An alanine lay at the middle of the site, touched by all three binding loops of the starting nanobody (VHH). It belonged to a helix of the target, an acyl-CoA dehydrogenase/oxidase C-terminal domain-containing protein from Mycobacteriaceae. None of the nanobodies was made or assayed, and all structures and effects on binding are predictions.

Target sequence: MAAHRDAEGWVLDGTARHVLDGDRVDRLAVVTDAGVFAIAANLVSARRTAVFDPVLHVADLSFCEVRVPDSARLTVDRERAHHMALTGMAITMVGACQRILDLALEHVRSRQQFGVPIGSFQAVQHKAADMHVAVERARALAYFAALTIAADDPRRRLAAAMAKASAGECQSLVFRHGLQLHGAMGFTWENDLQFALKRAKAGELMLGGAAEHRARIAEEYRAADF

Starting nanobody sequence: EVQLVESGGGTVQPGGSLRLSCEVSGTTDFIYAMGWDRQAPGKQRELVATINFLGLKIYADSVKGRFAISRDKDKNTVYLEMNNLKPEDTAVYYCDVGLRDRATGKRTNSWGQGTQVTVSS

Computed backbone of the complex, before any changes:
């Protein structure tokens, strides 16, 4: 995304792909090589993209020489905004994972095989326990990240990365175990479980995956006192 | 340093009742299952009853309908109500807990030292 200044203000040109709600908003905060700009959405061409989660509105945006005044340029702490975005996404993913867990627990308590609820089988119980622990850990890290951001704590950079990485690991485990515990007949795209699964997976794919954030965490430890 | 404190054992006549309890302390781990095993003299340890974090219960065939397992989630305590006791129920009863580290998910199990139940005719 490029922005350049001329005698009358700023001109923005380029594309932004996979913008969440990009076809449904009134205003955009556009990050460019020259800063962040507040732009009315009607100045931008938006095309909704086909995604596997139909609840999500994801759009590609085209900026064809969009002209804005100097006053559209925002003063933003981009690092703080990034930490807030990582933490907000992590919290959303944890919520979706909690929903998947709750539905899975209801299912394994009620679904019977061989005359007993399937939650009585050791393999099912351990999968459910794995999901429970993963959700609790990811929630704790997401809340800690939110607290460090609110307090302007220098640990917020590491905490936001840890929250996003843990939420991604949680989503991967909960998605796989949730599907295994429900079986194919329990996972139609029309029910709440499908929506929660899609929301959690979409969150993993946005703002960098768990592996990317684990790499950032390792880099922070190696560089922390230098 | 998980600690399991068992209580409620003792001597009763056939047909009598006892209530065992086991309080788990000294851990912040997630307790995913709690239960009771027993071992009679000269016999192998056998499962008596278990309750998991889903609330689902399993009983040995020999105690079904006579024993009831329950737990108090707030106190990390498991109970075994033993009714219509028989001489063959005489054993040391061991509390058993399944734990998971909240940070790593690593499984561990812990057992109590046991409490004697004697059903004398």
């Amino acid at each position: 995304m490029a922005a350049h200044r001329d005698a009358e203000g700023w001109v923005l040109d380029g594309t932004a792909r996979h913008v969440l709600d990009g076809d449904r908003v009134d205003r955009l905060a556009v990050v460019t090589d020259a800063g962040v700009f507040a732009i009315a959405a009607n100045l931008v061409s938006a095309r909704r993209t086909a995604v596997f989660d139909p609840v999500l509105h994801v759009a590609d945006l085209s900026f064809c020489e969009v002209r804005v005044p100097d006053s559209a340029r925002l003063t933003v702490d981009r690092e703080r905004a990034h930490h807030m975005a990582l933490t907000g996404m992590a919290i959303t993913m944890v919520g979706a994972c909690q929903r998947i867990l709750d539905l899975a627990l209801e299912h394994v308590r009620s679904r019977q095989q061989f005359g007993v609820p399937i939650g009585s089988f050791q393999a099912v119980q351990h999968k459910a326990a794995d999901m429970h622990v993963a959700v609790e850990r990811a929630r704790a890290l997401a809340y800690f990240a939110a607290l460090t951001i609110a307090a302007d704590d220098p640990r917020r950079r590491l905490a936001a990365a840890m929250a996003k990485a843990s939420a991604g690991e949680c989503q991967s485990l909960v998605f796989r175990h949730g599907l295994q515990l429900h079986g194919a007949m329990g996972f139609t795209w029309e029910n709440d479980l499908q929506f929660a699964l899609k929301r959690a997976k979409a969150g993993e794919l946005m703002l960098g995956g768990a592996a990317e954030h684990r790499a950032r965490i390792a880099e922070e430890y190696r560089a922390a006192d230098f | 340093e998980v600690q399991l404190v068992e209580s409620g054992g003792g001597t009763v006549q056939p047909g009598g009742s006892l209530r065992l309890s086991c309080e788990v302390s000294g851990t912040t781990d997630f307790i995913y299952a709690m239960g009771w095993d027993r071992q009679a003299p000269g016999k192998q340890r056998e499962l008596v009853a278990t309750i998991n974090f889903l609330g689902l219960k399993i009983y040995a065939d020999s105690v079904k309908g006579r024993f009831a397992i329950s737990r108090d989630k707030d106190k990390n305590t498991v109970y075994l109500e033993m009714n219509n006791l028989k001489p063959e129920d005489t054993a040391v009863y061991y509390c058993d807990v399944g734990l998971r580290d909240r940070a790593t998910g690593k499984r561990t199990n812990s057992w109590g030292q046991g409490t004697q139940v004697t059903v004398s005719s």

Residues are numbered sequentially along each chain, without an antibody numbering scheme. The central alanine was target A129, in a helical stretch running from Q125 to E136. Beside it lay target L105 and R109, also helical, and a segment containing P117 and G119. The nanobody approached with F30 and Y32 in CDR1, N52, F53, L54 and L56 in CDR2, and R100, A103 and R107 in CDR3. Each variant was compared with the parent sequence, meaning the best design up to that point, and every substitution was in the nanobody.

The variant carrying F30R and A103G ranked far lower than the starting design. F30 had rested against target A129, H132 and V133, while the backbone of A103 had formed a hydrogen bond with target R137. The model could not place the variant with confidence. A charged, flexible arginine probably suited that largely nonpolar patch poorly, and glycine may have loosened CDR3, but the two effects were not separated.

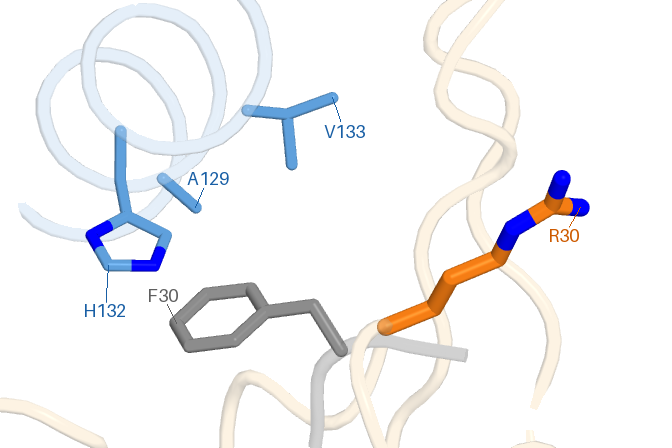
F30R is overlaid on the parent's pose near target A129, H132 and V133, with the old side chain in gray, the new one in orange and target residues in blue. Only one of the repeated predictions is pictured each time, with dashes for its possible hydrogen bonds; the discussion ignores those that don't recur across predictions.

L56Y was predicted to be tolerated, ranking about level with the parent sequence. Leucine had lain against target P117 and G119, whereas tyrosine reached Q112, V116 and F121 and hydrogen-bonded to the V116 backbone. Nanobody N52 and I58 also picked up contacts with target F121. However, N52 lost its hydrogen bond to target G119, and L54 lost its packing against R109 and G119. The gains and losses apparently cancelled, and L56 was retained.

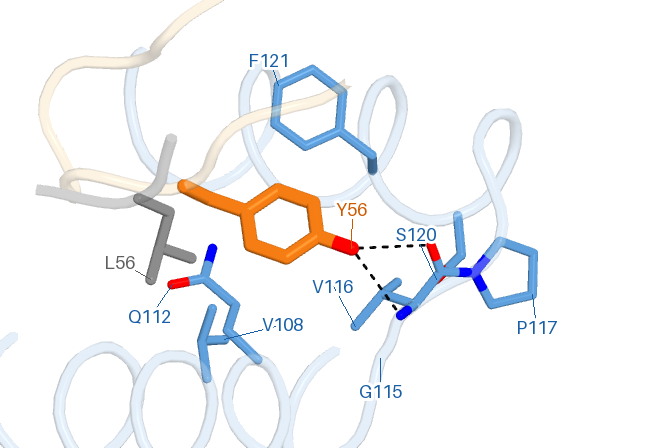
L56Y is shown with target Q112, V116, P117 and F121.

With F30Y and G105T, the predicted effect was negative. No reliable binding arrangement emerged to replace the one in which F30 covered target A129, H132 and V133 and nanobody G105 grazed V133. Tyrosine kept the aromatic ring but added a hydroxyl, which is costly to bury without a partner, and threonine added a branched side chain where there had been none. Either could have been responsible.

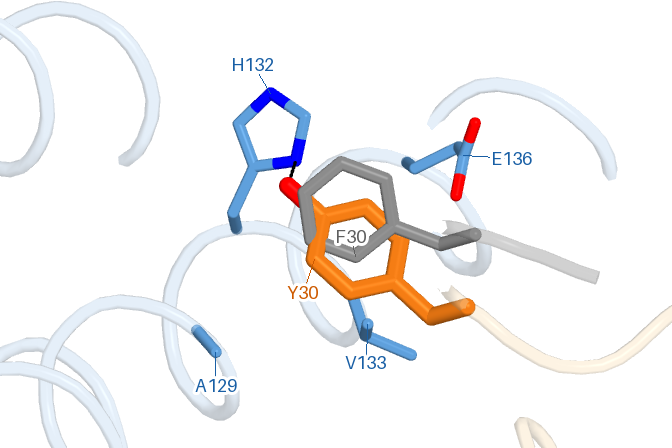
F30Y is shown beside target A129, H132, V133 and E136.

The combination of L54V and G105D was predicted to be strongly damaging. L54 had packed against target L105, R109 and G119, with a backbone hydrogen bond to R109, and the variant's position on the target was left uncertain. The shorter valine may have failed to reach across this patch. Aspartate at nanobody position 105 also brought a negative charge toward a helix bearing the acidic D130 and E136, which offered a second possible cause.

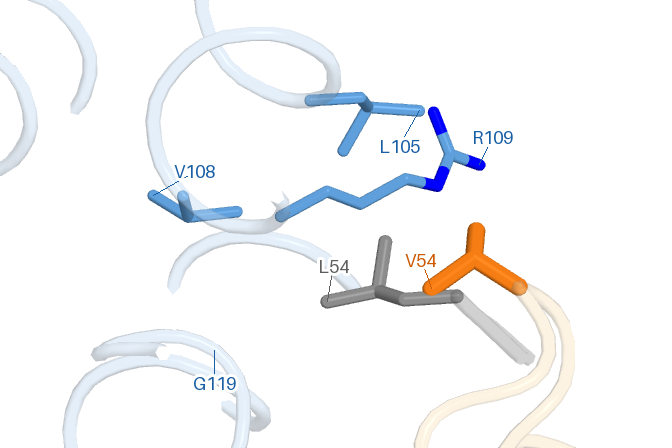
L54V is superimposed on the parent's pose, with target L105, V108, R109 and G119.

Introducing F53L and L54M together made the nanobody much less likely to bind, by the model. F53 had lain over target A128 and A129, next to the patch occupied by L54, and no dependable complex was obtained once both were replaced. Since leucine and methionine are both hydrophobic, the result suggested that side-chain shape mattered in this part of CDR2, although it did not show at which position.

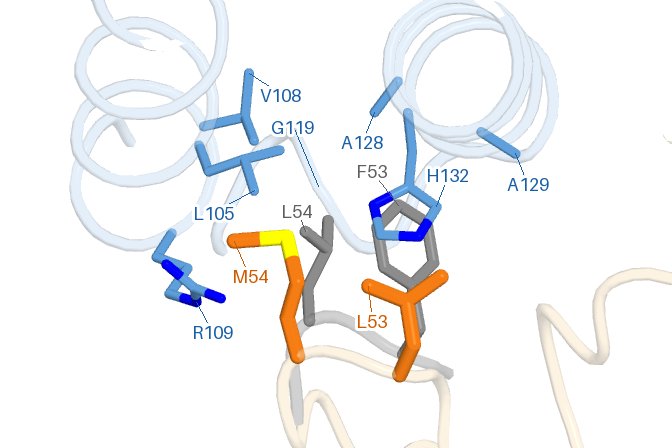
L54M and F53L are laid onto the parent's pose among target L105, R109, A128 and A129.

The F30S and R107N variant came out far behind in the prediction. Serine removed the ring that had covered target A129, H132 and V133, and asparagine shortened a side chain that had leaned on target H126. The model found no convincing placement for it. Loss of packing surface was a plausible explanation at either position.

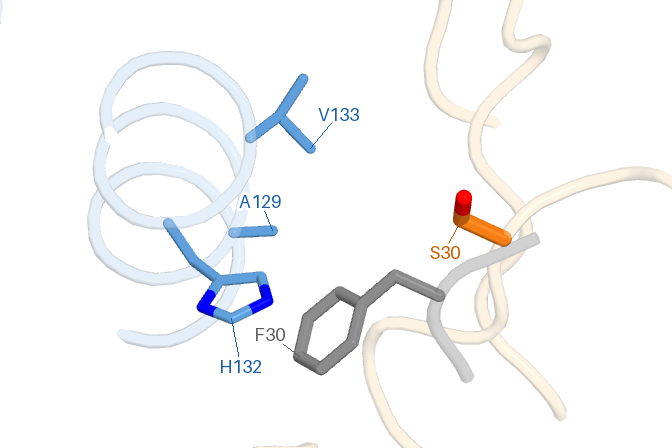
F30S is shown facing target A129, H132 and V133.

R100Y was predicted to be advantageous. Arginine had formed a salt bridge with target D130, hydrogen-bonded to the side chain and backbone of H126, and packed against A129 and V133. Tyrosine gave up the salt bridge and the bonds to H126, but packed against A129, D130 and V133 and hydrogen-bonded to D130. Elsewhere, nanobody L56 replaced L54 in packing against target R109, I58 reached S120, and R102 met V133. A positive charge was thus dispensable at position 100, perhaps because a neutral hydrogen-bond donor was easier to bury beside the nonpolar residues. This variant became the parent sequence.

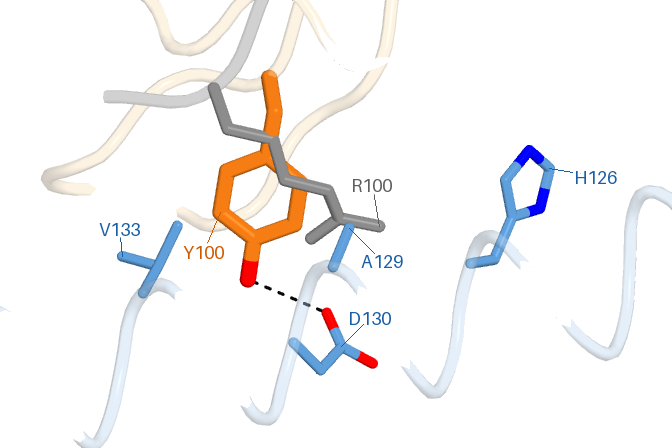
R100Y is shown with target H126, A129, D130 and V133.

On this background, F30Q with L56Q ranked much lower. F30 had still covered its patch around target V133, and L56 had contacted target R109, P117 and G119. Both substitutions put a polar amide in place of a hydrophobic side chain, and the variant could not be positioned reliably. Weaker nonpolar packing was a likely cause, though the share of each substitution was unknown.

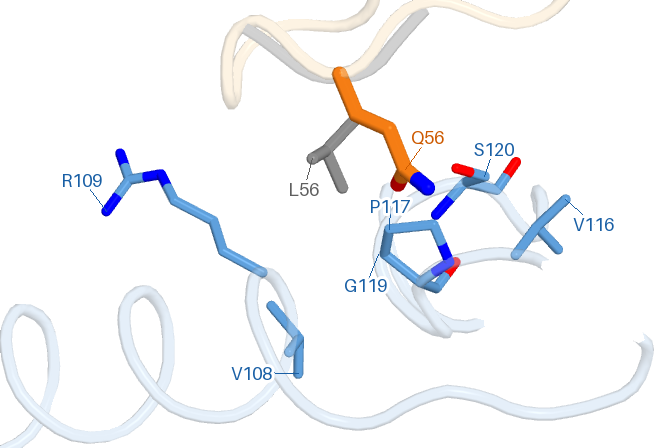
L56Q is overlaid on the parent's pose near target R109, P117 and G119.

G55N combined with Y100Q came out ahead in the prediction. Position 55 made no persistent contact with the target as either glycine or asparagine. Q100 kept the hydrogen bond to target D130 and the packing against A129 and V133, although it no longer packed against D130. Nanobody L54 regained target R109 and L56 moved from R109 to S120, while F53 lost a contact with H132 and R102 lost V133. These exchanges did not clearly account for the improvement, which could have arisen from the smaller donor at position 100 or from an effect of N55 on loop shape. Both substitutions were carried forward.

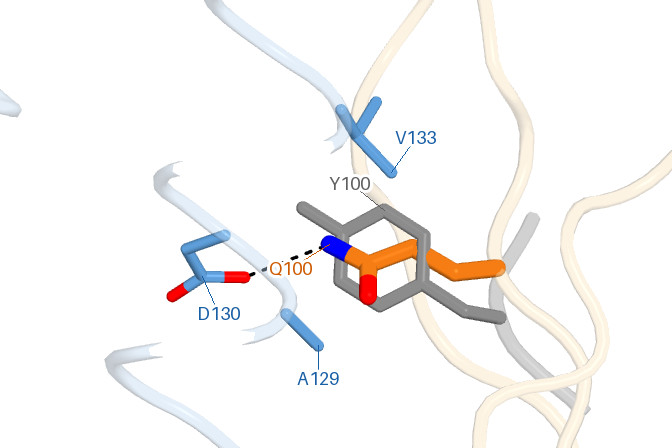
Y100Q is shown against target A129, D130 and V133.

For N52R with G105D, the predicted effect was strongly negative. N52 had hydrogen-bonded to target Q125 and the G119 backbone, and nanobody G105 had only brushed target D130. The variant had no well-defined binding mode. Arginine may have been too long for the space at position 52, or the new aspartate may have been repelled by D130. G105D had also appeared in an earlier unfavorable pair, but was not examined alone.

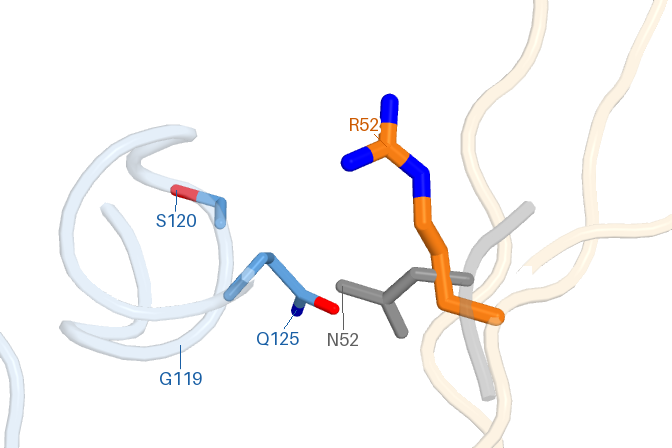
N52R is shown near target G119, S120 and Q125.

The variant with F53I and Q100Y fell far behind the parent sequence in the prediction. F53 had covered target A128 and A129, and Q100 had bonded to D130, but the new complex was too uncertain for contacts to be assigned. Because Y100 had been accommodated before, albeit alongside G55, suspicion fell mainly on F53I. A side chain branched near the backbone may have been a poor substitute for a flat ring over the alanines.

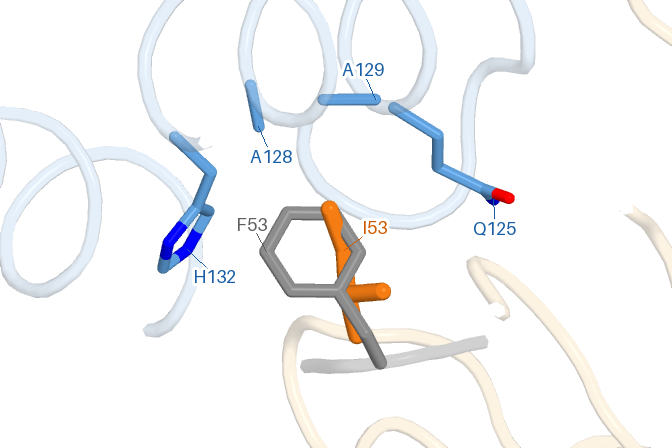
F53I is shown with target Q125, A128, A129 and H132.

N52L together with L54F ranked higher. L52 packed against target Q125, giving up the hydrogen bonds that asparagine had made to Q125 and G119. F54 kept the leucine's contacts with target L105, R109 and G119, extended to V108, and formed a backbone hydrogen bond with R109. Nanobody F53 recovered target H132, while L56 lost S120. Fuller nonpolar packing across CDR2 seemed to outweigh the lost polar bonds, although neither substitution could be credited individually. The pair entered the parent sequence.

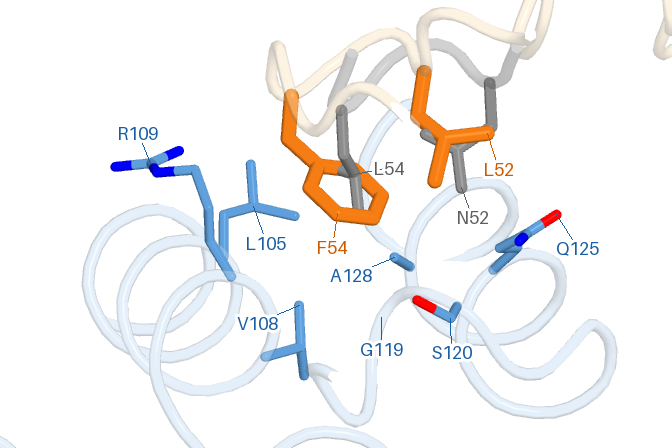
L54F and N52L are shown among target L105, V108, R109, G119 and Q125.

F53R alone was predicted to be severely damaging. In the parent sequence, the ring lay against target L105, A128, A129 and H132, and with arginine the model no longer settled on a credible complex. This single substitution showed directly that the prediction was sensitive to position 53. The likely reason was that a mostly nonpolar surface offered little compensation for burying a charge and losing the ring.

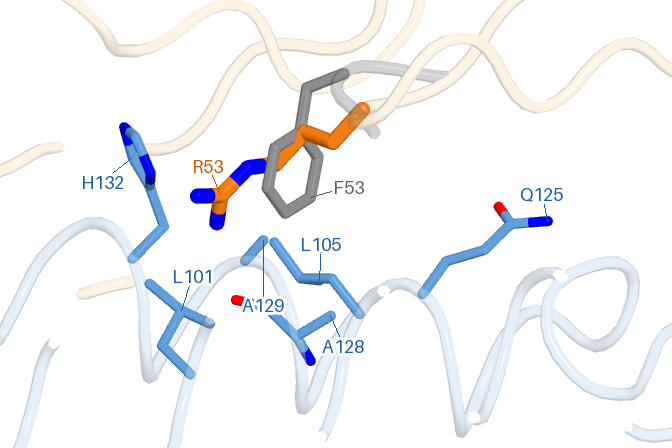
F53R is superimposed on the parent's pose, with target L105, A128, A129 and H132.

F54L paired with R102K left the nanobody far less likely to bind, by the model. L54 touched target L101 and L105 and kept the backbone bond to R109, but lost the packing against V108, R109 and G119. K102 lacked the arginine's salt bridge with target E136 and only skimmed V133 and R137. The nanobody also shifted on the target, so that Y32 gained contacts with Q125 and H126 and T50 met F121, while F53 left L105 and L56 left P117 and G119. Leucine had served at position 54 alongside N52, so the penalty may have reflected its new neighbor L52, the lost salt bridge, or both.

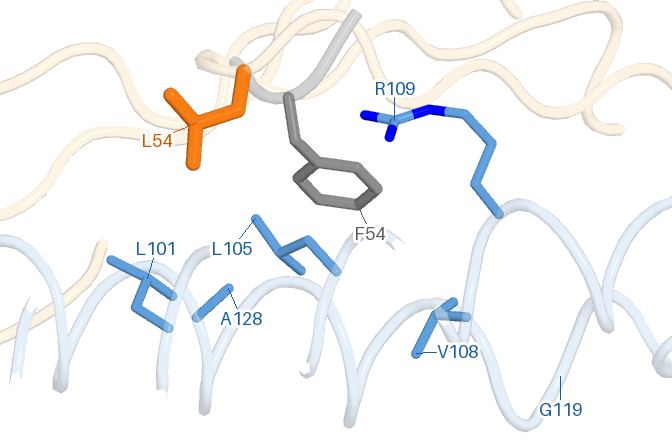
F54L is shown with target L101, L105, V108, R109 and G119.

The variant combining F30Y and F53L ranked far lower. The original rings had both contacted target A129 and H132, with F30 also reaching V133 and F53 reaching L105 and A128. No trustworthy placement was found after the change. Adding a hydroxyl to one ring and replacing the other with a smaller aliphatic group probably disturbed this shared packing, though their separate effects were unresolved.

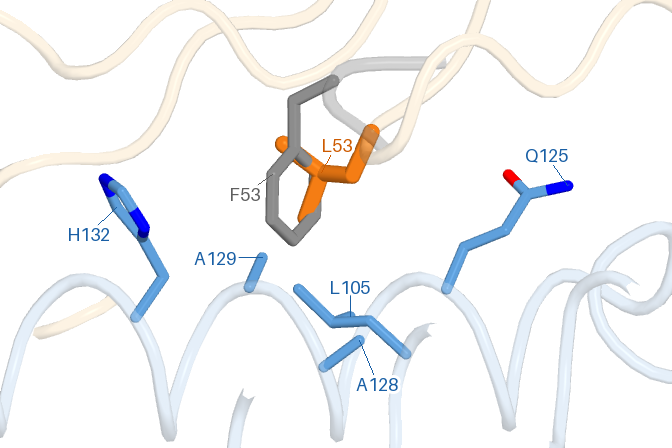
F53L is laid onto the parent's pose beside target L105, A128, A129 and H132.

The best design overall carried N52L, L54F, G55N and R100Q relative to the start. It ranked far higher than the starting nanobody, and its interface was predicted with confidence.

Final nanobody sequence: EVQLVESGGGTVQPGGSLRLSCEVSGTTDFIYAMGWDRQAPGKQRELVATILFFNLKIYADSVKGRFAISRDKDKNTVYLEMNNLKPEDTAVYYCDVGLQDRATGKRTNSWGQGTQVTVSS

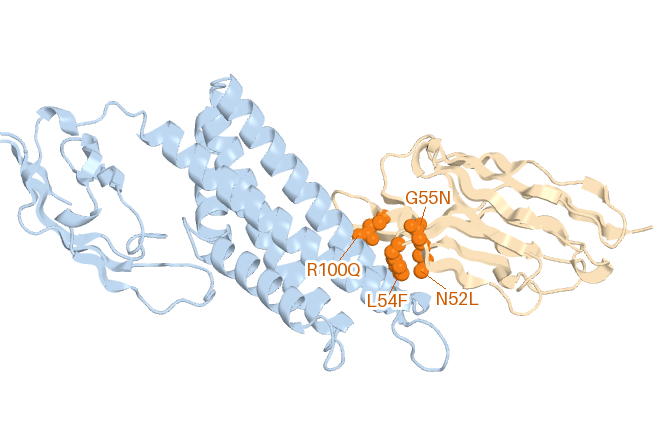
The whole final complex is shown with the target in pale blue, the nanobody in pale orange and the side chains that differ from the start as orange spheres.

Overall, the predictions favored a hydrophobic, largely aromatic center. Nanobody F30 covered target A129, H132 and V133, F53 covered L105, A128, A129 and H132, and F54 spanned L105, V108, R109 and G119. Every variant that replaced F30 or F53 ranked lower, although only F53R was examined alone. Around this center, the favored design placed L52 on target Q125, Y32 on H126 and A129, I58 on S120, and L56 on P117 and G119, with tyrosine also tolerated at position 56.

Along the acidic side of the helix, the predictions favored a neutral hydrogen-bond donor at nanobody position 100, either glutamine or tyrosine, facing target D130. The final design also had salt bridges from R102 to target E136 and from R107 to D130. They disfavored a charge at position 53 and, on the weaker evidence of paired substitutions, polar residues at position 30, aliphatic replacements for F53, a smaller side chain at 54, arginine at 52, and aspartate or threonine in place of nanobody G105.